The target is a DUF1642 domain-containing protein from Bacteroidota.

Target sequence: MIKISDLKQGDVVRVLHDGEERDGIVTDVDREENQAEIDNGIQEFWYNPDQIVPVPMTEDRLINVLGFEKEEIPEGVKFKKGAFRIIVKDPGNYTNIDLWYREDHRHFNHALYLHELQNHHVDMTKVQLERSGAH

Starting binder: MSRREVRRLKRMIQSAPLEEILANPILRRLYEAAGEEARRLYRSGDYEAIYRLLYRALDRELAQ

Co-folded model of the target and the binder:
Amino acid sequence: MIKISDLKQGDVVRVLHDGEERDGIVTDVDREENQAEIDNGIQEFWYNPDQIVPVPMTEDRLINVLGFEKEEIPEGVKFKKGAFRIIVKDPGNYTNIDLWYREDHRHFNHALYLHELQNHHVDMTKVQLERSGAH
Amino acid sequence: MSRREVRRLKRMIQSAPLEEILANPILRRLYEAAGEEARRLYRSGDYEAIYRLLYRALDRELAQ
Repeated sequence: MIKISDLKQGDVVRVLHDGEERDGIVTDVDREENQAEIDNGIQEFWYNPDQIVPVPMTEDRLINVLGFEKEEIPEGVKFKKGAFRIIVKDPGNYTNIDLWYREDHRHFNHALYLHELQNHHVDMTKVQLERSGAH
Repeated sequence: MSRREVRRLKRMIQSAPLEEILANPILRRLYEAAGEEARRLYRSGDYEAIYRLLYRALDRELAQ
């Protein structure tokens, strides 16, 4: 179950709405009521934690949802956006990744969801990692 | 209007029947301030559009 405390405006999630999954962007959070307001592609709506579905990190989503550029390197695959870099040593396997921004480095021995990646990005760069096409 | 009050009213819009929504003094005033646009939506029965209109009006209150 996703935690509302882990969400912020701009985070990429999915929602369960009337029994259907929909793509979503977090627009507000309310920790006191334990809910998040999410734009579900049709409308903004308040959801409970059990209605919010975290989105796994995949190559397609890094490129097409978050706008990363892929580069093959001797050590595996690098995903770049500005000076921020994600190193995936075993291509297609996101359970062992490294995040780099300048001299700041973080290693993970587990997969991250997109919203978790976005949290690390804003913590490391002070800029929100936004959904591609939100220009 | 506080951010907490705006959130409460937004949750009311998504869960209450329209007659209860328009009985709320704040939401009624925002509905009336929207003028002919709101009245046209009401006459046509496009209640979802009224809900979105009120949502936007509440966001505008926070931007003050």

All structures and binding outcomes here are computed predictions, not measurements.

Would K10Y/R52Y be a gain or a loss for binding, given that the binder's Lys10 forms a salt bridge with the target's Glu37 and its Arg52 grazes target Ile42? A predicted loss, so the starting design remains the incumbent, the best so far. The mutant has no reliable pose. Removing positive charges beside an acidic surface may hurt, as may the bulky rings.

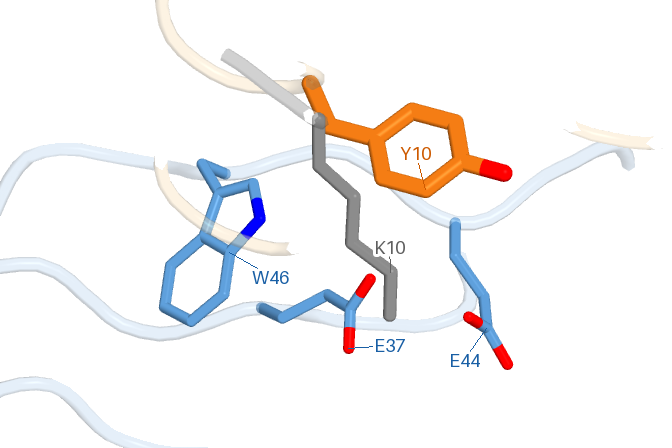
K10Y near target Glu37, Glu44 and Trp46, with the old side chain gray, the new one orange and target residues blue. Here and below, any dashes link polar atoms that lie close in one sampled model; only those that persist from model to model count as bonds in the text.

Does R3Y/Q14I/Y55K reduce affinity? Binder Arg3 pairs with target Asp28, Gln14 rests against target Phe45 and Trp46 while hydrogen-bonding to the latter's backbone, and Tyr55 leans on target Glu44. Yes, predicted affinity decreases. No convincing complex emerges, and with several contacts disturbed together, no single edit can be blamed.

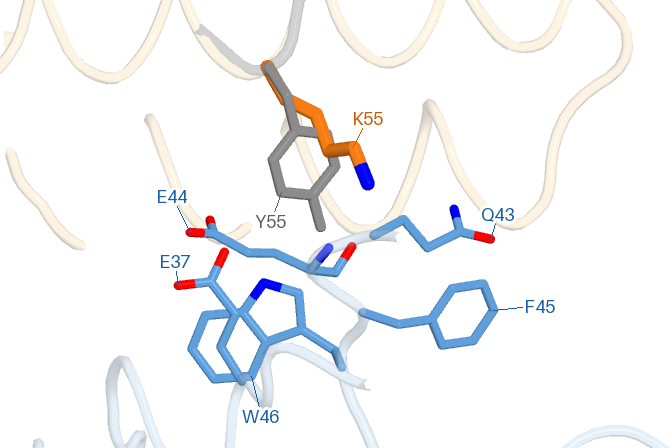
Y55K laid onto the incumbent's pose, near target Glu37, Glu44 and Trp46.

Should you prioritize Q14L, which replaces only that glutamine beside target Phe45 and Trp46? There is no particular reason to; modelled binding is about unchanged. Leu14 still meets Phe45 but cannot make the side-chain hydrogen bond, which suggests that the bond is dispensable here.

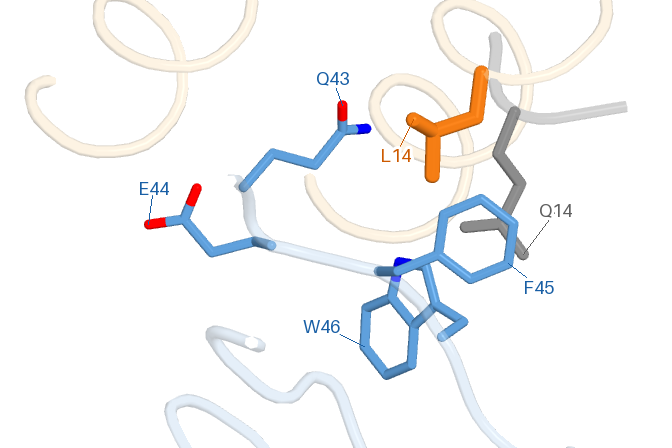
Q14L near target Gln43, Glu44, Phe45 and Trp46.

Would R11L be a gain or a loss? The binder's Arg11 reaches widely across the target, pairing with Asp30, hydrogen-bonding to Gln35 and lying against Glu33 and Trp46. A loss in predicted binding, with no dependable pose. Leucine keeps some hydrocarbon surface, but the site probably needs arginine's reach and charged tip.

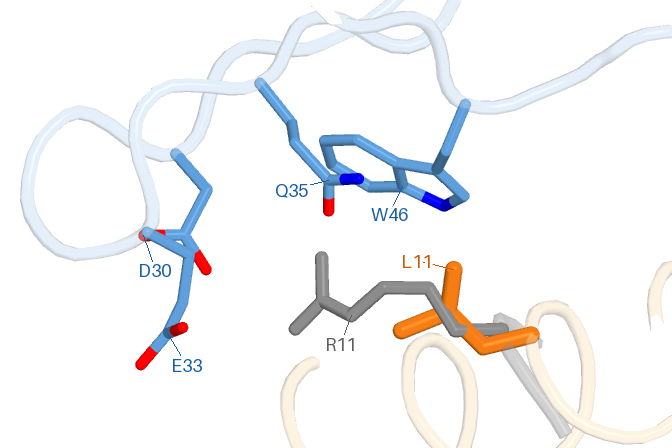
R11L near target Asp30, Glu33, Gln35 and Trp46.

Does K10A/Y55R reduce affinity, when Lys10 pairs with target Glu37 and Tyr55 touches target Glu44? No, computed affinity seems steady, and the incumbent stays. Ala10 only brushes target Trp46, while Arg55 forms salt bridges to both glutamates, perhaps making up for the lost lysine.

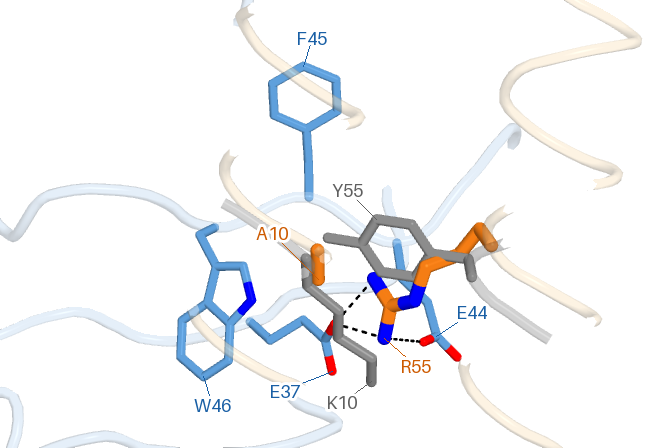
K10A/Y55R near target Glu37, Glu44, Phe45 and Trp46.

Is D59T worth prioritizing, given that the binder's Asp59 sits close to the target's Glu44? Yes; predicted binding rises, and this mutant becomes the incumbent. Thr59 makes scant contact with Glu44, so the benefit likely comes from removing repulsion between negative charges.

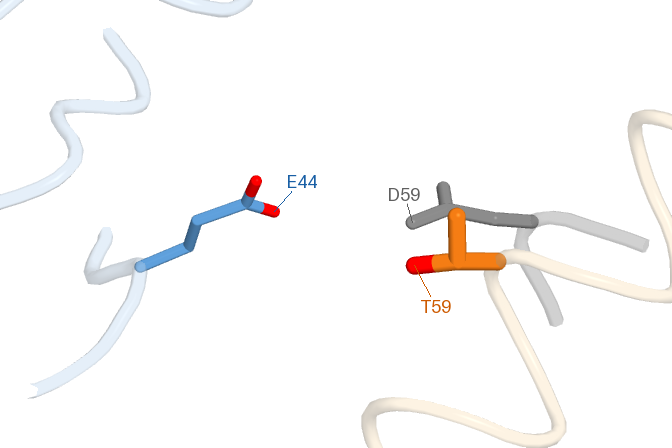
D59T near target Glu44.

Would I21V/Y55W be a gain or a loss? Ile21, in the binder's second helix, has no lasting target contact, while Tyr55 now lies against target Glu37 and Glu44 and hydrogen-bonds to Glu37. A large predicted gain, and both edits are kept.

Trp55 hydrogen-bonds to both glutamates and packs against them and the target's Phe45 and Trp46. Binder Lys10 also settles against target Glu37, and Arg52 against target Gln43. Val21 stays off the interface, so the broader ring, which retains a hydrogen-bond donor, is the likelier cause, although it is not tested alone.

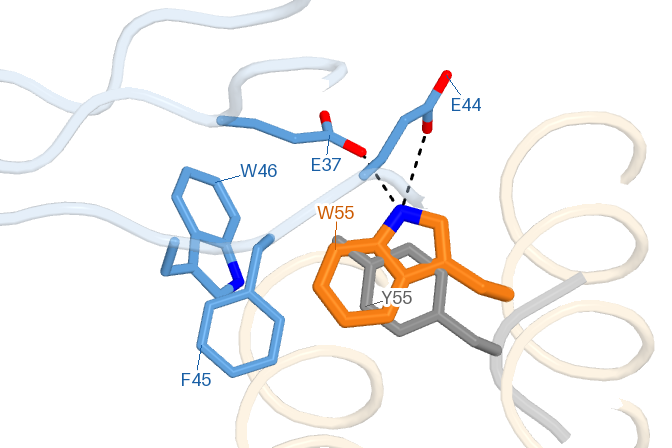
Y55W near target Glu37, Glu44, Phe45 and Trp46.

Does S15A/Y51K/E61A, at binder positions with no consistent target contact, reduce affinity? No, predicted affinity increases, and this becomes the incumbent. The new residues do not engage the target either, so contacts leave the result unexplained. Alanine's preference for helices or the more positive overall charge might contribute.

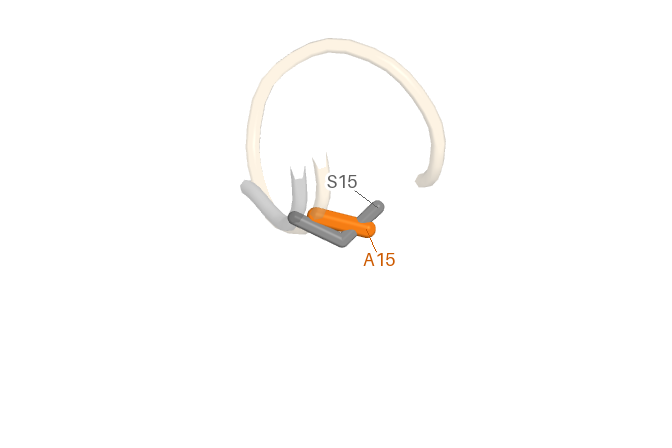
S15A, with no target residue close enough to draw.

Should you prioritize R11W/R52Q, which replaces the arginine paired with target Asp30 and the one resting on target Gln43? No; predicted binding falls sharply. Gln52 keeps the Gln43 contact, and Trp11 lies against target Gln35 and Trp46, but Asp30 loses its salt bridges to both position 11 and binder Arg7. Aromatic packing seems a poor substitute for that charge pairing.

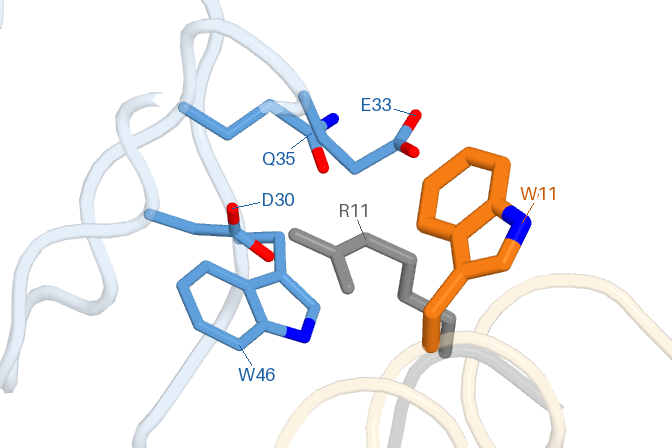
R11W near target Asp30, Glu33, Gln35 and Trp46.

Would P17G, at a binder loop residue that does not engage the target, be a gain or a loss? Neither, by prediction, so it is not kept. Gly17 also stays clear, and any added flexibility appears to matter little.

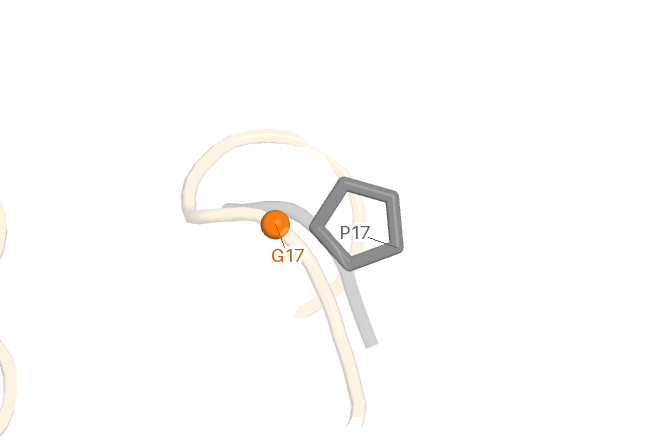
P17G, with no target residue within drawing range.

Does R11M reduce affinity when it alone replaces the arginine contacting target Asp30, Glu33, Gln35 and Trp46? Yes, modelled affinity drops steeply. Met11 retains only Trp46, and the changes spread along the binder's first helix. Arg7 trades its links to target Asp28 and Val29 for Glu33 and Gln35, Arg3 picks up the Val29 backbone, and Gln14 stops packing against Trp46. Arg11 may therefore help position its neighbors too.

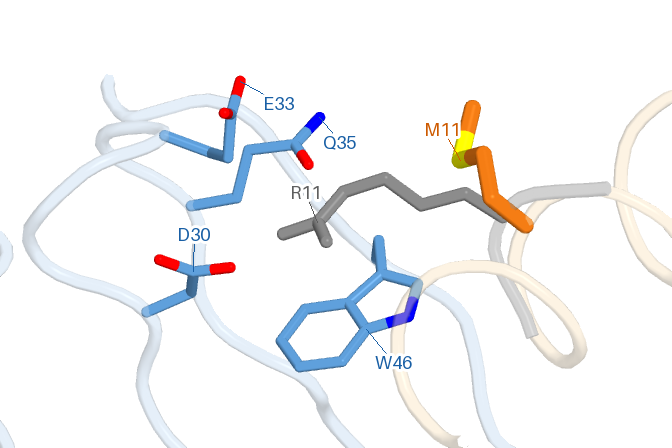
R11M near target Asp30, Glu33, Gln35 and Trp46.

Does Q14V/W55L deserve priority? Both original residues lie against target Phe45 and Trp46, and Trp55 also hydrogen-bonds to target Glu37 and Glu44. No; expected binding is far weaker, with no trustworthy pose. Leucine lacks the ring's breadth and its donor, and beta-branched valine suits helices poorly, so either edit could contribute.

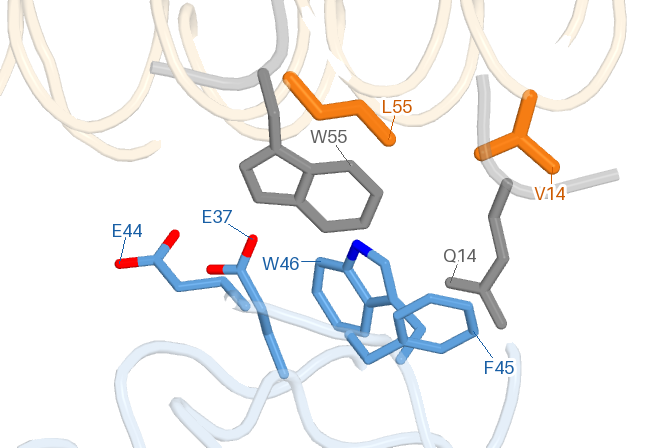
Q14V/W55L near target Glu37, Glu44, Phe45 and Trp46.

Would R7M/Q14I be a gain or a loss? Binder Arg7 pairs with the target's Asp28 and Asp30, hydrogen-bonds to its Val29 backbone and touches its Trp46, while Gln14 meets target Phase45 and Trp46. A large predicted loss. The mutant cannot be placed with confidence. Methionine's inability to form arginine's polar links is a plausible cause, though isoleucine may share the blame.

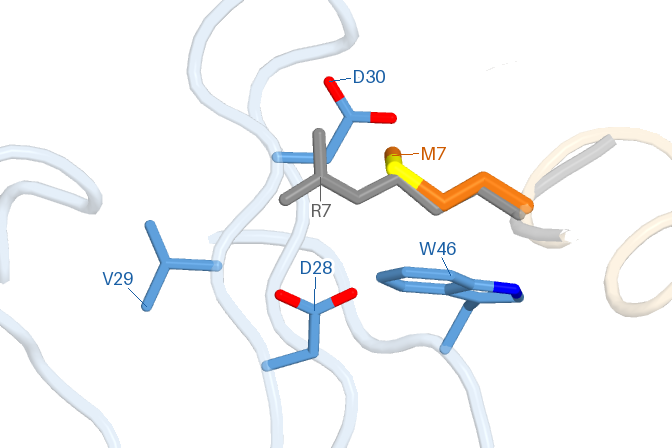
R7M laid onto the incumbent's pose, near target Asp28, Val29, Asp30 and Trp46.

Does E32D reduce affinity, given that the binder's own Glu32, in its third helix, has no regular partner on the target? No, predicted affinity holds steady, and the incumbent stays. Asp32 keeps the charge and is equally uninvolved, which probably explains the indifference.

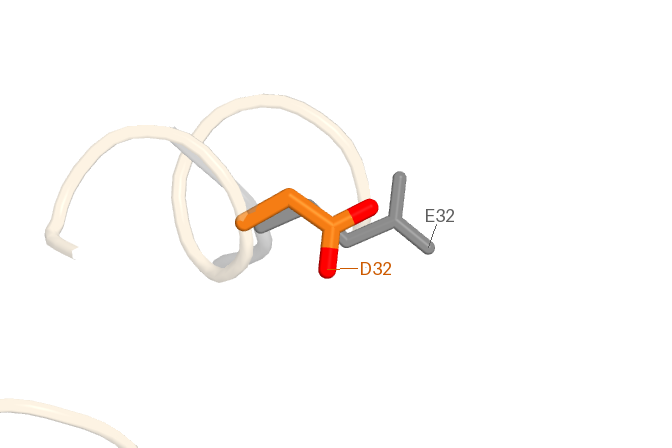
E32D on the binder, with no target residue near enough to show.

Should you prioritize R7P/R11M, which replaces both arginines paired with target Asp30? No; computed binding falls greatly. Pro7 and Met11 touch only the target's Trp46, and binder Arg3 loses its salt bridge to target Asp28. The missing charge pairs are the likely cause, and proline may also distort the helix.

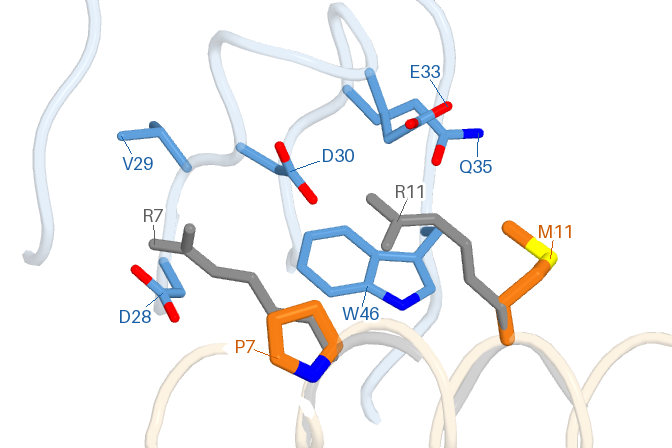
R7P/R11M near target Asp28, Asp30, Gln35 and Trp46.

Would R3Q/R56K be a gain or a loss, when Arg3 pairs with target Asp28 and Arg56 skims target Ile42? Neither in the predictions, and the edits are not kept. Gln3 hardly reaches Asp28, and Lys56 has no stable contact. The Arg3 bridge may be expendable because binder Arg7 also serves Asp28.

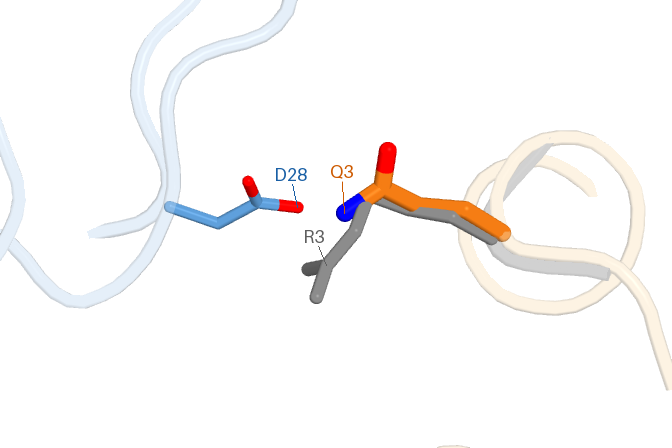
R3Q near target Asp28.

Does M12F reduce affinity? Met12 adjoins Arg11 in the binder but has no persistent target contact. No, modelled affinity seems steady, leaving the incumbent in place. Phe12 finds no target partner either, so the ring apparently adds nothing to the interface.

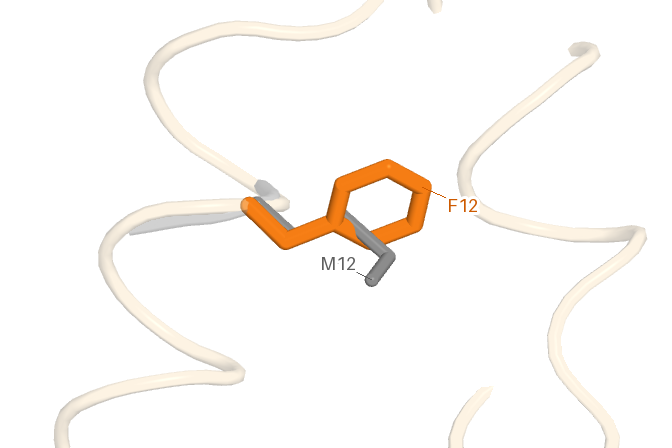
M12F, with no target residue close enough to draw.

Is K10A/R11E one to prioritize, where Lys10 contacts target Glu37 and Trp46 and Arg11 pairs with target Asp30? No; predicted binding falls a long way, and no reliable pose remains. Since K10A is tolerated alongside Y55R, suspicion falls mainly on Glu11, whose negative charge would face target Asp30 and Glu33, though here no Arg55 can compensate for the lysine.

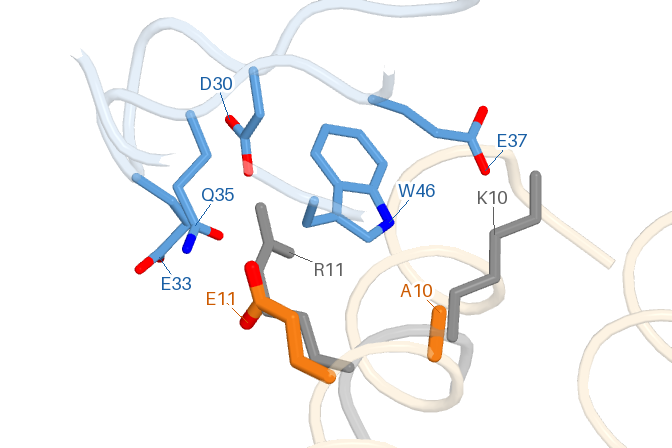
K10A/R11E near target Asp30, Glu33, Glu37 and Trp46.

Would L30F/W55Y/T59S be a gain or a loss? Binder Leu30 is off the interface, Trp55 spans target Glu37, Glu44, Phe45 and Trp46, and Thr59 just reaches Glu44. A large predicted loss. Phe30 and Ser59 behave much like their predecessors. Tyr55 hydrogen-bonds to Glu37 and Trp46 but packs only against the glutamates, while Lys10 and Arg52 lose their packing against target Glu37 and Gln43, respectively. This undoes packing that arrived with I21V/Y55W, again pointing to tryptophan without isolating it.

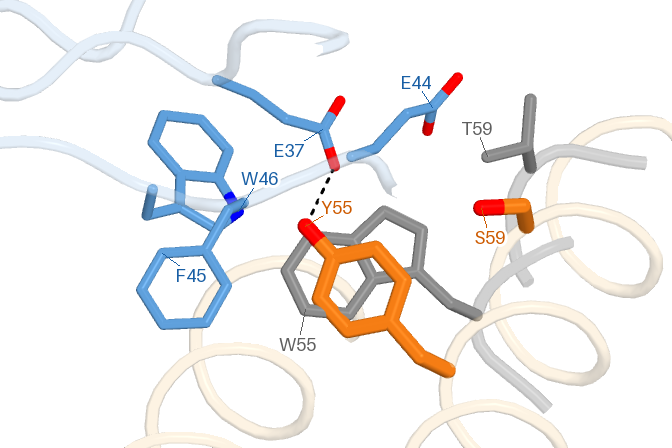
W55Y/T59S near target Glu37, Glu44, Phe45 and Trp46.

The best design overall carries S15A/I21V/Y51K/Y55W/D59T/E61A. Its interface is confidently modelled, and it is predicted to bind far better than the start.

Final binder: MSRREVRRLKRMIQAAPLEEVLANPILRRLYEAAGEEARRLYRSGDYEAIKRLLWRALTRALAQ

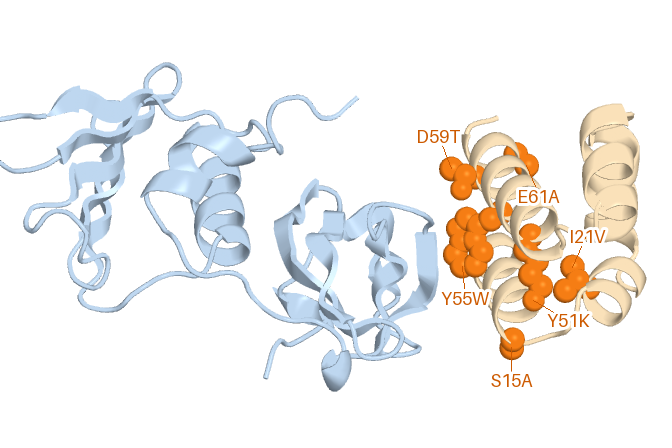
The final complex, with the target pale blue, the binder pale orange and side chains that differ from the start as orange spheres.

The predictions favor long, positive side chains along the binder's first helix, facing the target's acidic residues. The clearest case is Arg11 at target Asp30 and Gln35, where every mutant with a replacement fares worse. Arg7 at target Asp28 and Asp30 also looks important, although it is only changed alongside other residues. Lys10 pairs with target Glu37 and the untested Arg4 with target Glu32, while position 3 tolerates glutamine and position 14, in the starting design, tolerates leucine.

On the binder's fifth helix, they favor tryptophan at 55, a broad ring with a hydrogen-bond donor that spans target Glu37, Glu44, Phe45 and Trp46, and a neutral residue such as threonine at 59. They argue against negative charge beside the target's carboxylates, hydrophobic replacements for Arg7 or Arg11, and a smaller side chain in place of Trp55.